Designing a minibinder for the U8 snoRNA-decapping enzyme

The target is the U8 snoRNA-decapping enzyme from Bagridae.

Target sequence: MSREEALSRLDHKHACHILLYADSNAKLFGKIPIKHIVLMQMRFDGLLGFPGGLVKPSEESLEAGLSRELQEEMGTSVSVTLNDYVSSHLAQSPPRLILHFYCKKITEAELLEIERAAVSTAVDHGFEVLGLTRVPLYTLRNGGGLPWFLSHSFISNSRAQLLEALRRLELVSPRNLEEAVKKAEEMRHTVKSDPSH

Starting binder, the first template: SEERERDLQRAKNLHLYFLSRYGEGLPEGEEDEEAFEEFKKLVFKKPELIVKNQKKILKLFNEKGIKEVVKFLKSK

All structures and binding effects here are predicted, not measured.

Design 1 changes the binder's Q to N at position 9 and K to F at position 40. Predicted affinity is about unaltered, so the template stays. In helix 1, Q9 hydrogen-bonds to target G46 and S153, which the shorter asparagine hardly reaches. In helix 2, either residue at 40 rests against target W148. New contacts elsewhere, including a salt bridge from binder E37 to target R141, may offset the loss.

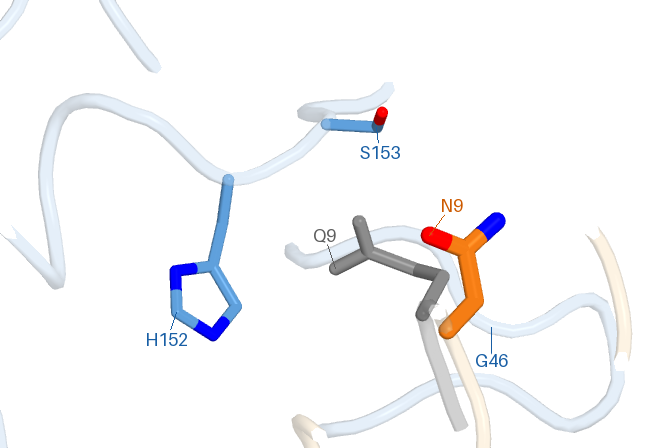
Q to N at position 9, with the old side chain gray, the new one orange, and target G46, H152 and S153 blue. Only one of the repeated predictions is pictured each time, with dashes for its possible hydrogen bonds; the text follows the consensus of the predictions, so the two can differ.

Design 2 changes R to S at position 21 and Y to W at position 22. The pair pushes predicted binding downward. In the template, R21 only grazes the target, while Y22 lies against target L28 and F29. Tryptophan may be too bulky there, but the variant has no reliable pose to confirm this.

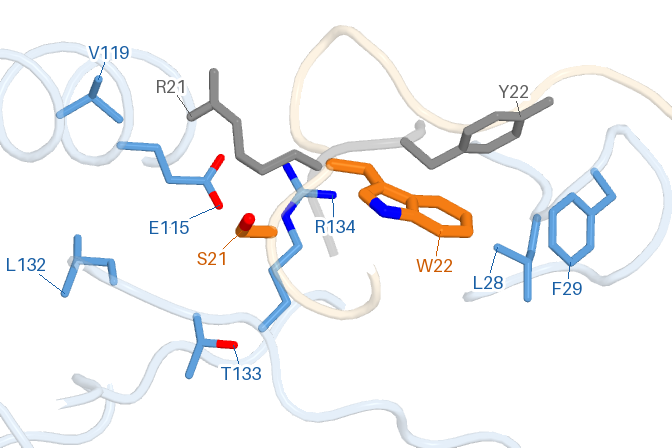
Y to W at position 22 and R to S at position 21, with target L28, F29, E115 and V119.

Design 3 changes Q to N at position 9, E to A at 24, E to D at 37 and K to F at 40. This set is predicted to favor binding and becomes the template. A24 gives up a salt bridge to target R134 but removes a negative charge beside target E115. D37 pairs with target R141, and F40 meets target N142, G144 and W148. Since the changes at 9 and 40 are neutral together in design 1, the gain probably needs A24, D37 or both.

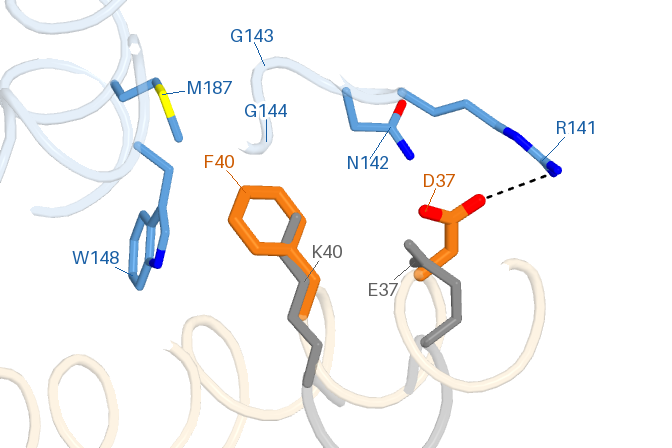
K to F at position 40 and E to D at position 37, with target R141, N142, G144 and W148.

Design 4 changes R to Y at position 4, G to F at 23 and D to Y at 37. With these in place, predicted binding falls steeply, and no dependable pose emerges. Tyrosine cannot keep the salt bridge from D37 to target R141, and a ring at 23 may crowd the spot where the binder's backbone hydrogen-bonds to target R134.

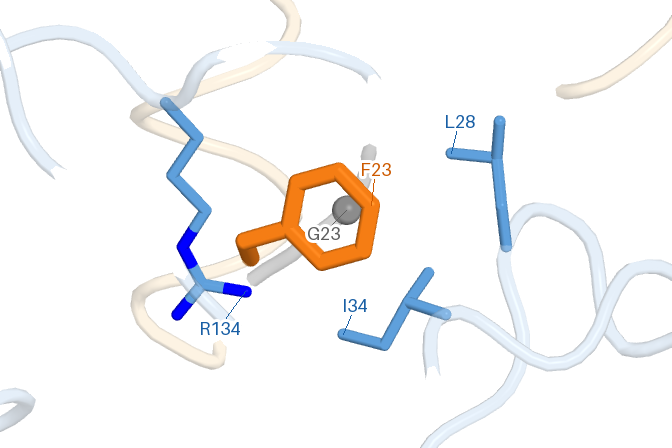
G to F at position 23, with target L28, I34 and R134.

Design 5 changes K to M at position 12, N to K at 13, L to A at 16 and E to N at 33. It is expected to associate far less readily than the template, and its placement is uncertain. Alanine would leave a gap where L16 meets target F149 and H152, while asparagine lacks the charge that pairs E33 with target K31 and R141. K12 and N13 also touch the target, so any of the four could contribute.

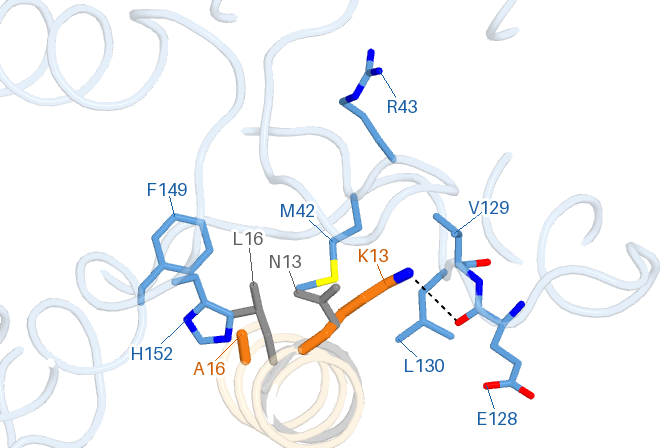
N to K at position 13 and L to A at position 16, with target M42, V129, F149 and H152.

Design 6 changes R to A at position 10 and K to L at position 12. What this does is greatly reduce computed binding. The salt bridge from R10 to target E128 disappears, as does one from binder E34 to target R141. L12 keeps the contact with target W148 but loses H152. Removing either positive side chain could be responsible.

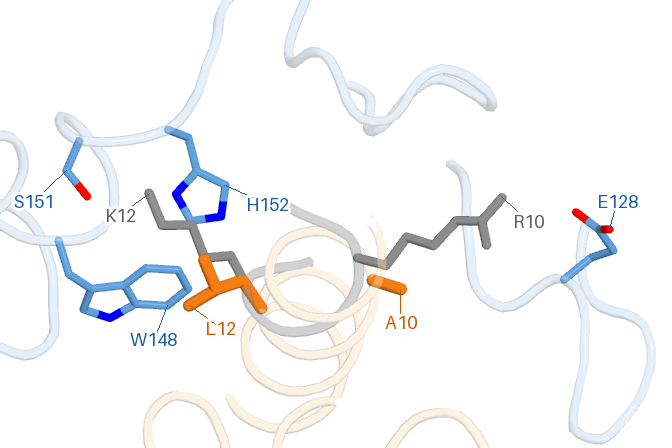
K to L at position 12 and R to A at position 10, with target E128, W148 and H152.

Design 7 changes F to W at position 40. Predicted affinity is compromised. The larger ring keeps target N142 and W148 but trades G144 for M187. Binder L19 also loses target P136, and binder S20 its hydrogen bond to the backbone of target R134, suggesting that the bulk shifts helix 1.

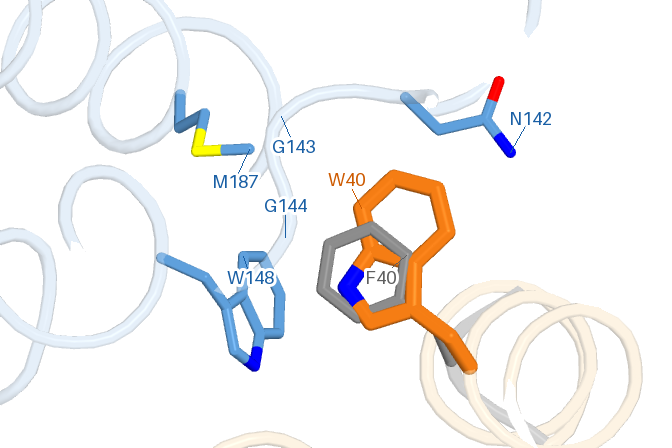
F to W at position 40, with target N142, G144, W148 and M187.

Design 8 changes G to A at position 23. This pushes predicted binding upward and gives the new template. The backbone hydrogen bond to target R134 remains, while binder L8, L16 and V51 gain contacts with target V191, M42 and F127, respectively. Alanine favors a helix more than glycine does, so it may steady this end of helix 1.

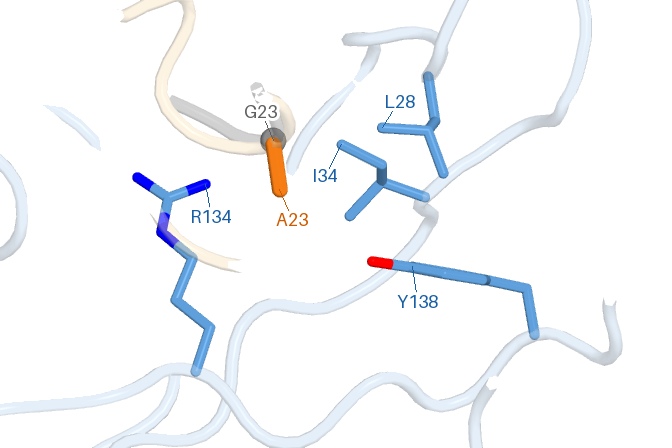
G to A at position 23, with target L28, I34, R134 and Y138.

Design 9 changes F to L at position 40. This is predicted to disfavor binding. Leucine still reaches target W148 but no longer N142 or G144. Taken with the tryptophan result, this suggests that a phenyl ring fits that target loop better than either alternative.

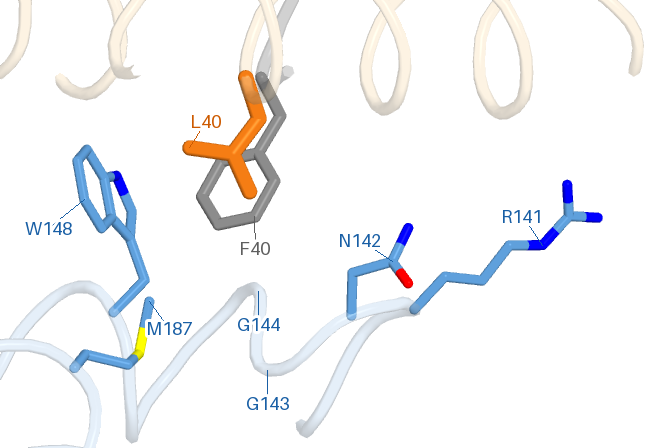
F to L at position 40, with target N142, G144 and W148.

Design 10 changes L to D at position 19. With aspartate in place, modelled binding falls sharply. L19 sits among the nonpolar target residues L28, P136 and L140. D19 exchanges that packing for a hydrogen bond to target Y138, probably too little to pay for placing a charge in a hydrophobic patch.

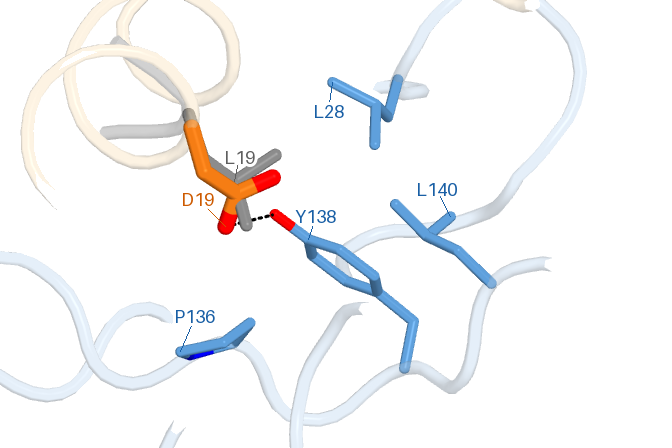
L to D at position 19, with target L28, P136, Y138 and L140.

Design 11 changes Y to K at position 17, L to F at 26 and F to E at 44. It is expected to associate more readily than the template, and replaces it. K17 keeps the contact with target V129, and loop position 26 has no lasting contact either way. E44 retains target W148 but loses M187 and V191. These contacts do not explain the gain, though binder S20 adds a hydrogen bond to target T133 and binder D32 now meets target F29.

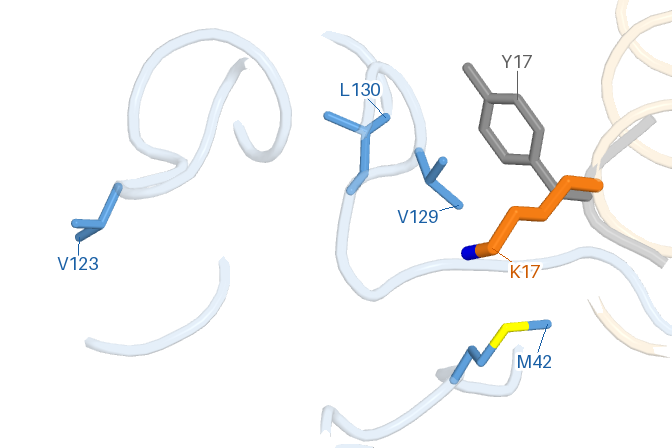
Y to K at position 17, with target M42, V129 and L130.

Design 12 changes R to N at position 4, H to D at 15, A to W at 24 and F to I at 36. Their effect is to reduce predicted binding greatly, leaving no trustworthy pose. In the template, H15 hydrogen-bonds to target W148, F36 leans on target F29, and A24 just brushes target R134. Disturbing the first two or adding bulk at 24 could each be costly.

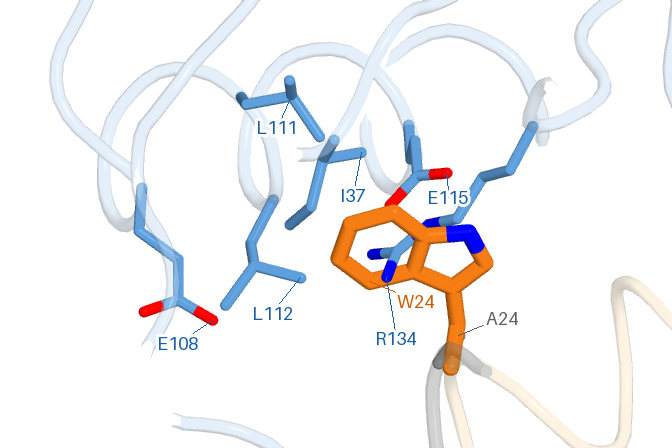
A to W at position 24, laid onto the template's pose, with target L112, E115 and R134.

Design 13 changes N to D at position 62. Computed affinity is compromised. Neither residue at this helix 3 site holds a steady contact with the target, so the contacts offer no explanation.

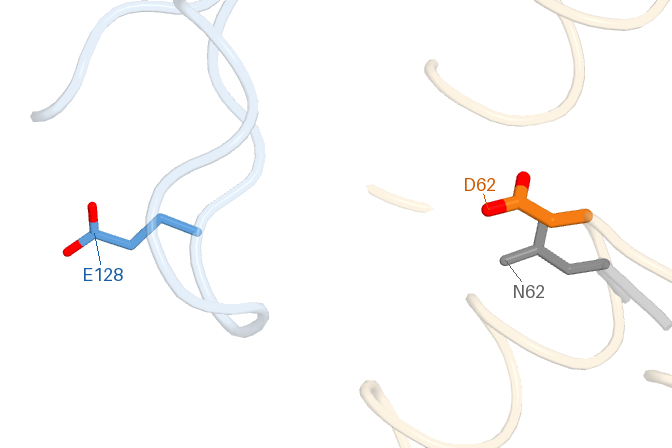
N to D at position 62, with target E128.

Design 14 changes H to Y at position 15 and K to E at position 45. The pair moves predicted binding upward and enters the template. H15 hydrogen-bonds to target W148, whereas Y15 lies against that ring and hydrogen-bonds to target N142 and the backbone of G144. Binder K12 meanwhile loses its hydrogen bonds to target S151 and H152. Position 45 makes no stable contact, so tyrosine's longer reach is the likelier cause, though it is not tested alone.

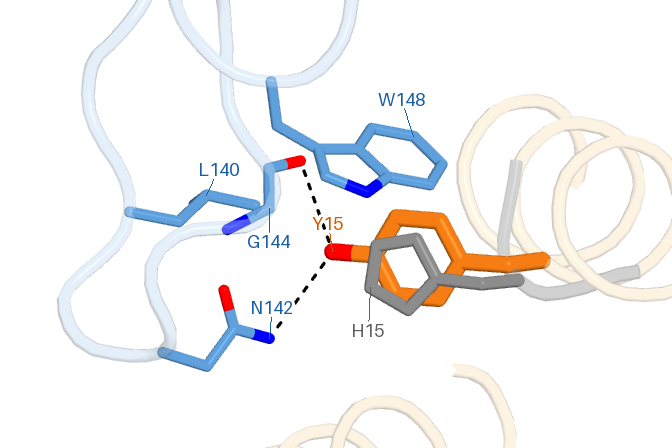
H to Y at position 15, with target L140, N142, G144 and W148.

Design 15 changes K to L at position 12, L to A at 19, A to V at 24 and F to Y at 40. The set is predicted to disfavor binding strongly, and the pose is unresolved. Alanine probably underfills the hydrophobic patch that L19 occupies, and a hydroxyl at 40 may crowd target N142 to G144. Individual effects cannot be separated.

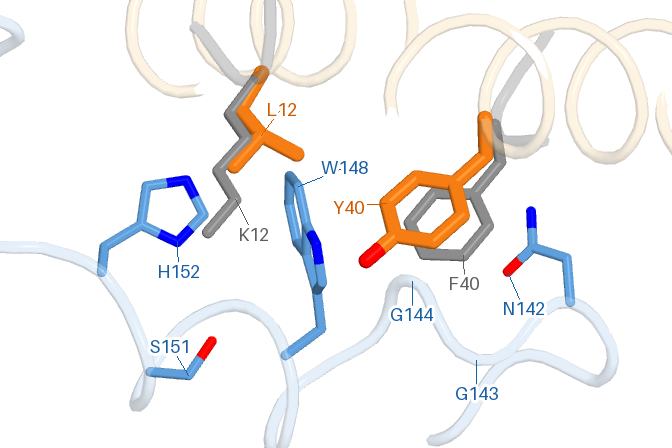
F to Y at position 40 and K to L at position 12, laid onto the template's pose, with target N142, G144, W148 and H152.

Design 16 changes K to F at position 12, D to Q at 37 and F to S at 40. With these in place, predicted binding drops far below the template's, again without a convincing pose. Glutamine cannot form the salt bridge to target R141, serine lacks the ring that covers the neighboring target loop, and phenylalanine may fit poorly where K12 meets target W148 and H152.

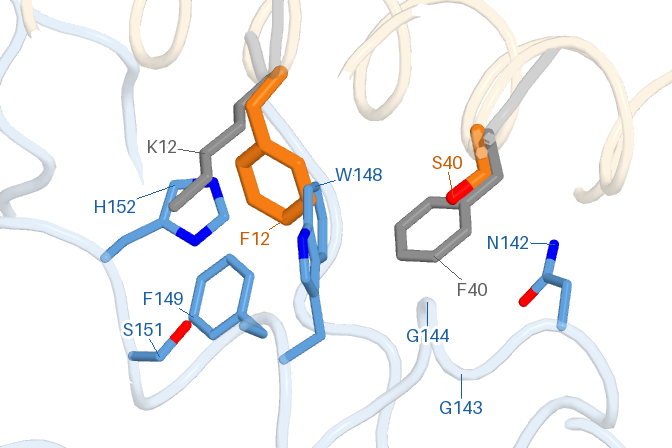
F to S at position 40 and K to F at position 12, laid onto the template's pose, with target N142, G144, W148 and H152.

The best overall is design 14, with a confidently modelled interface and far better predicted binding than the start. It carries forward N9, Y15, K17, A23, A24, F26, D37, F40, E44 and E45.

Final sequence: SEERERDLNRAKNLYLKFLSRYAAGFPEGEEDEEAFDEFFKLVEEKPELIVKNQKKILKLFNEKGIKEVVKFLKSK

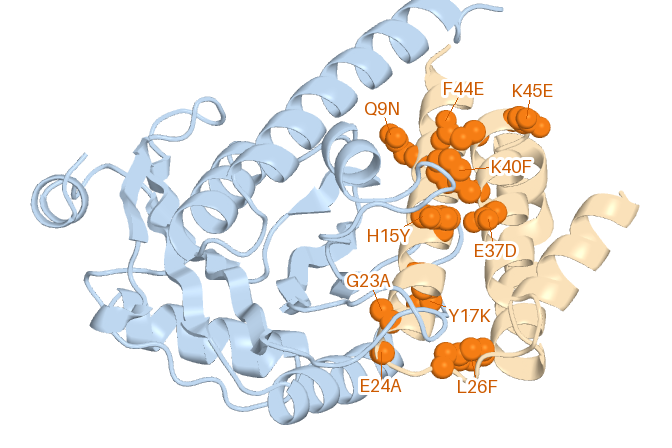
The final complex, with the target pale blue, the binder pale orange and side chains that differ from the start as orange spheres.

The predictions favor a binder that engages this target through helices 1 and 2. On helix 1, they favor nonpolar L16 against target M42, W148 and F149, and L19 against target L28, P136 and L140. Around these sit Y15, hydrogen-bonding to target N142 and G144, a small polar S20 at target T133 and R134, and alanines at 23 and 24. Aromatic residues at binder positions 22 and 36 meet target F29. On helix 2, the predictions favor acidic residues at 33 and 37, facing target K31 and R141, and phenylalanine at 40, spanning target N142 to G144 and W148.

They disfavor aspartate at 19 or 62 and leucine or tryptophan at 40. Replacing binder K12, neutralizing D37 or adding bulk at 22 to 24 also looks unfavorable, although that evidence comes only from designs with several changes.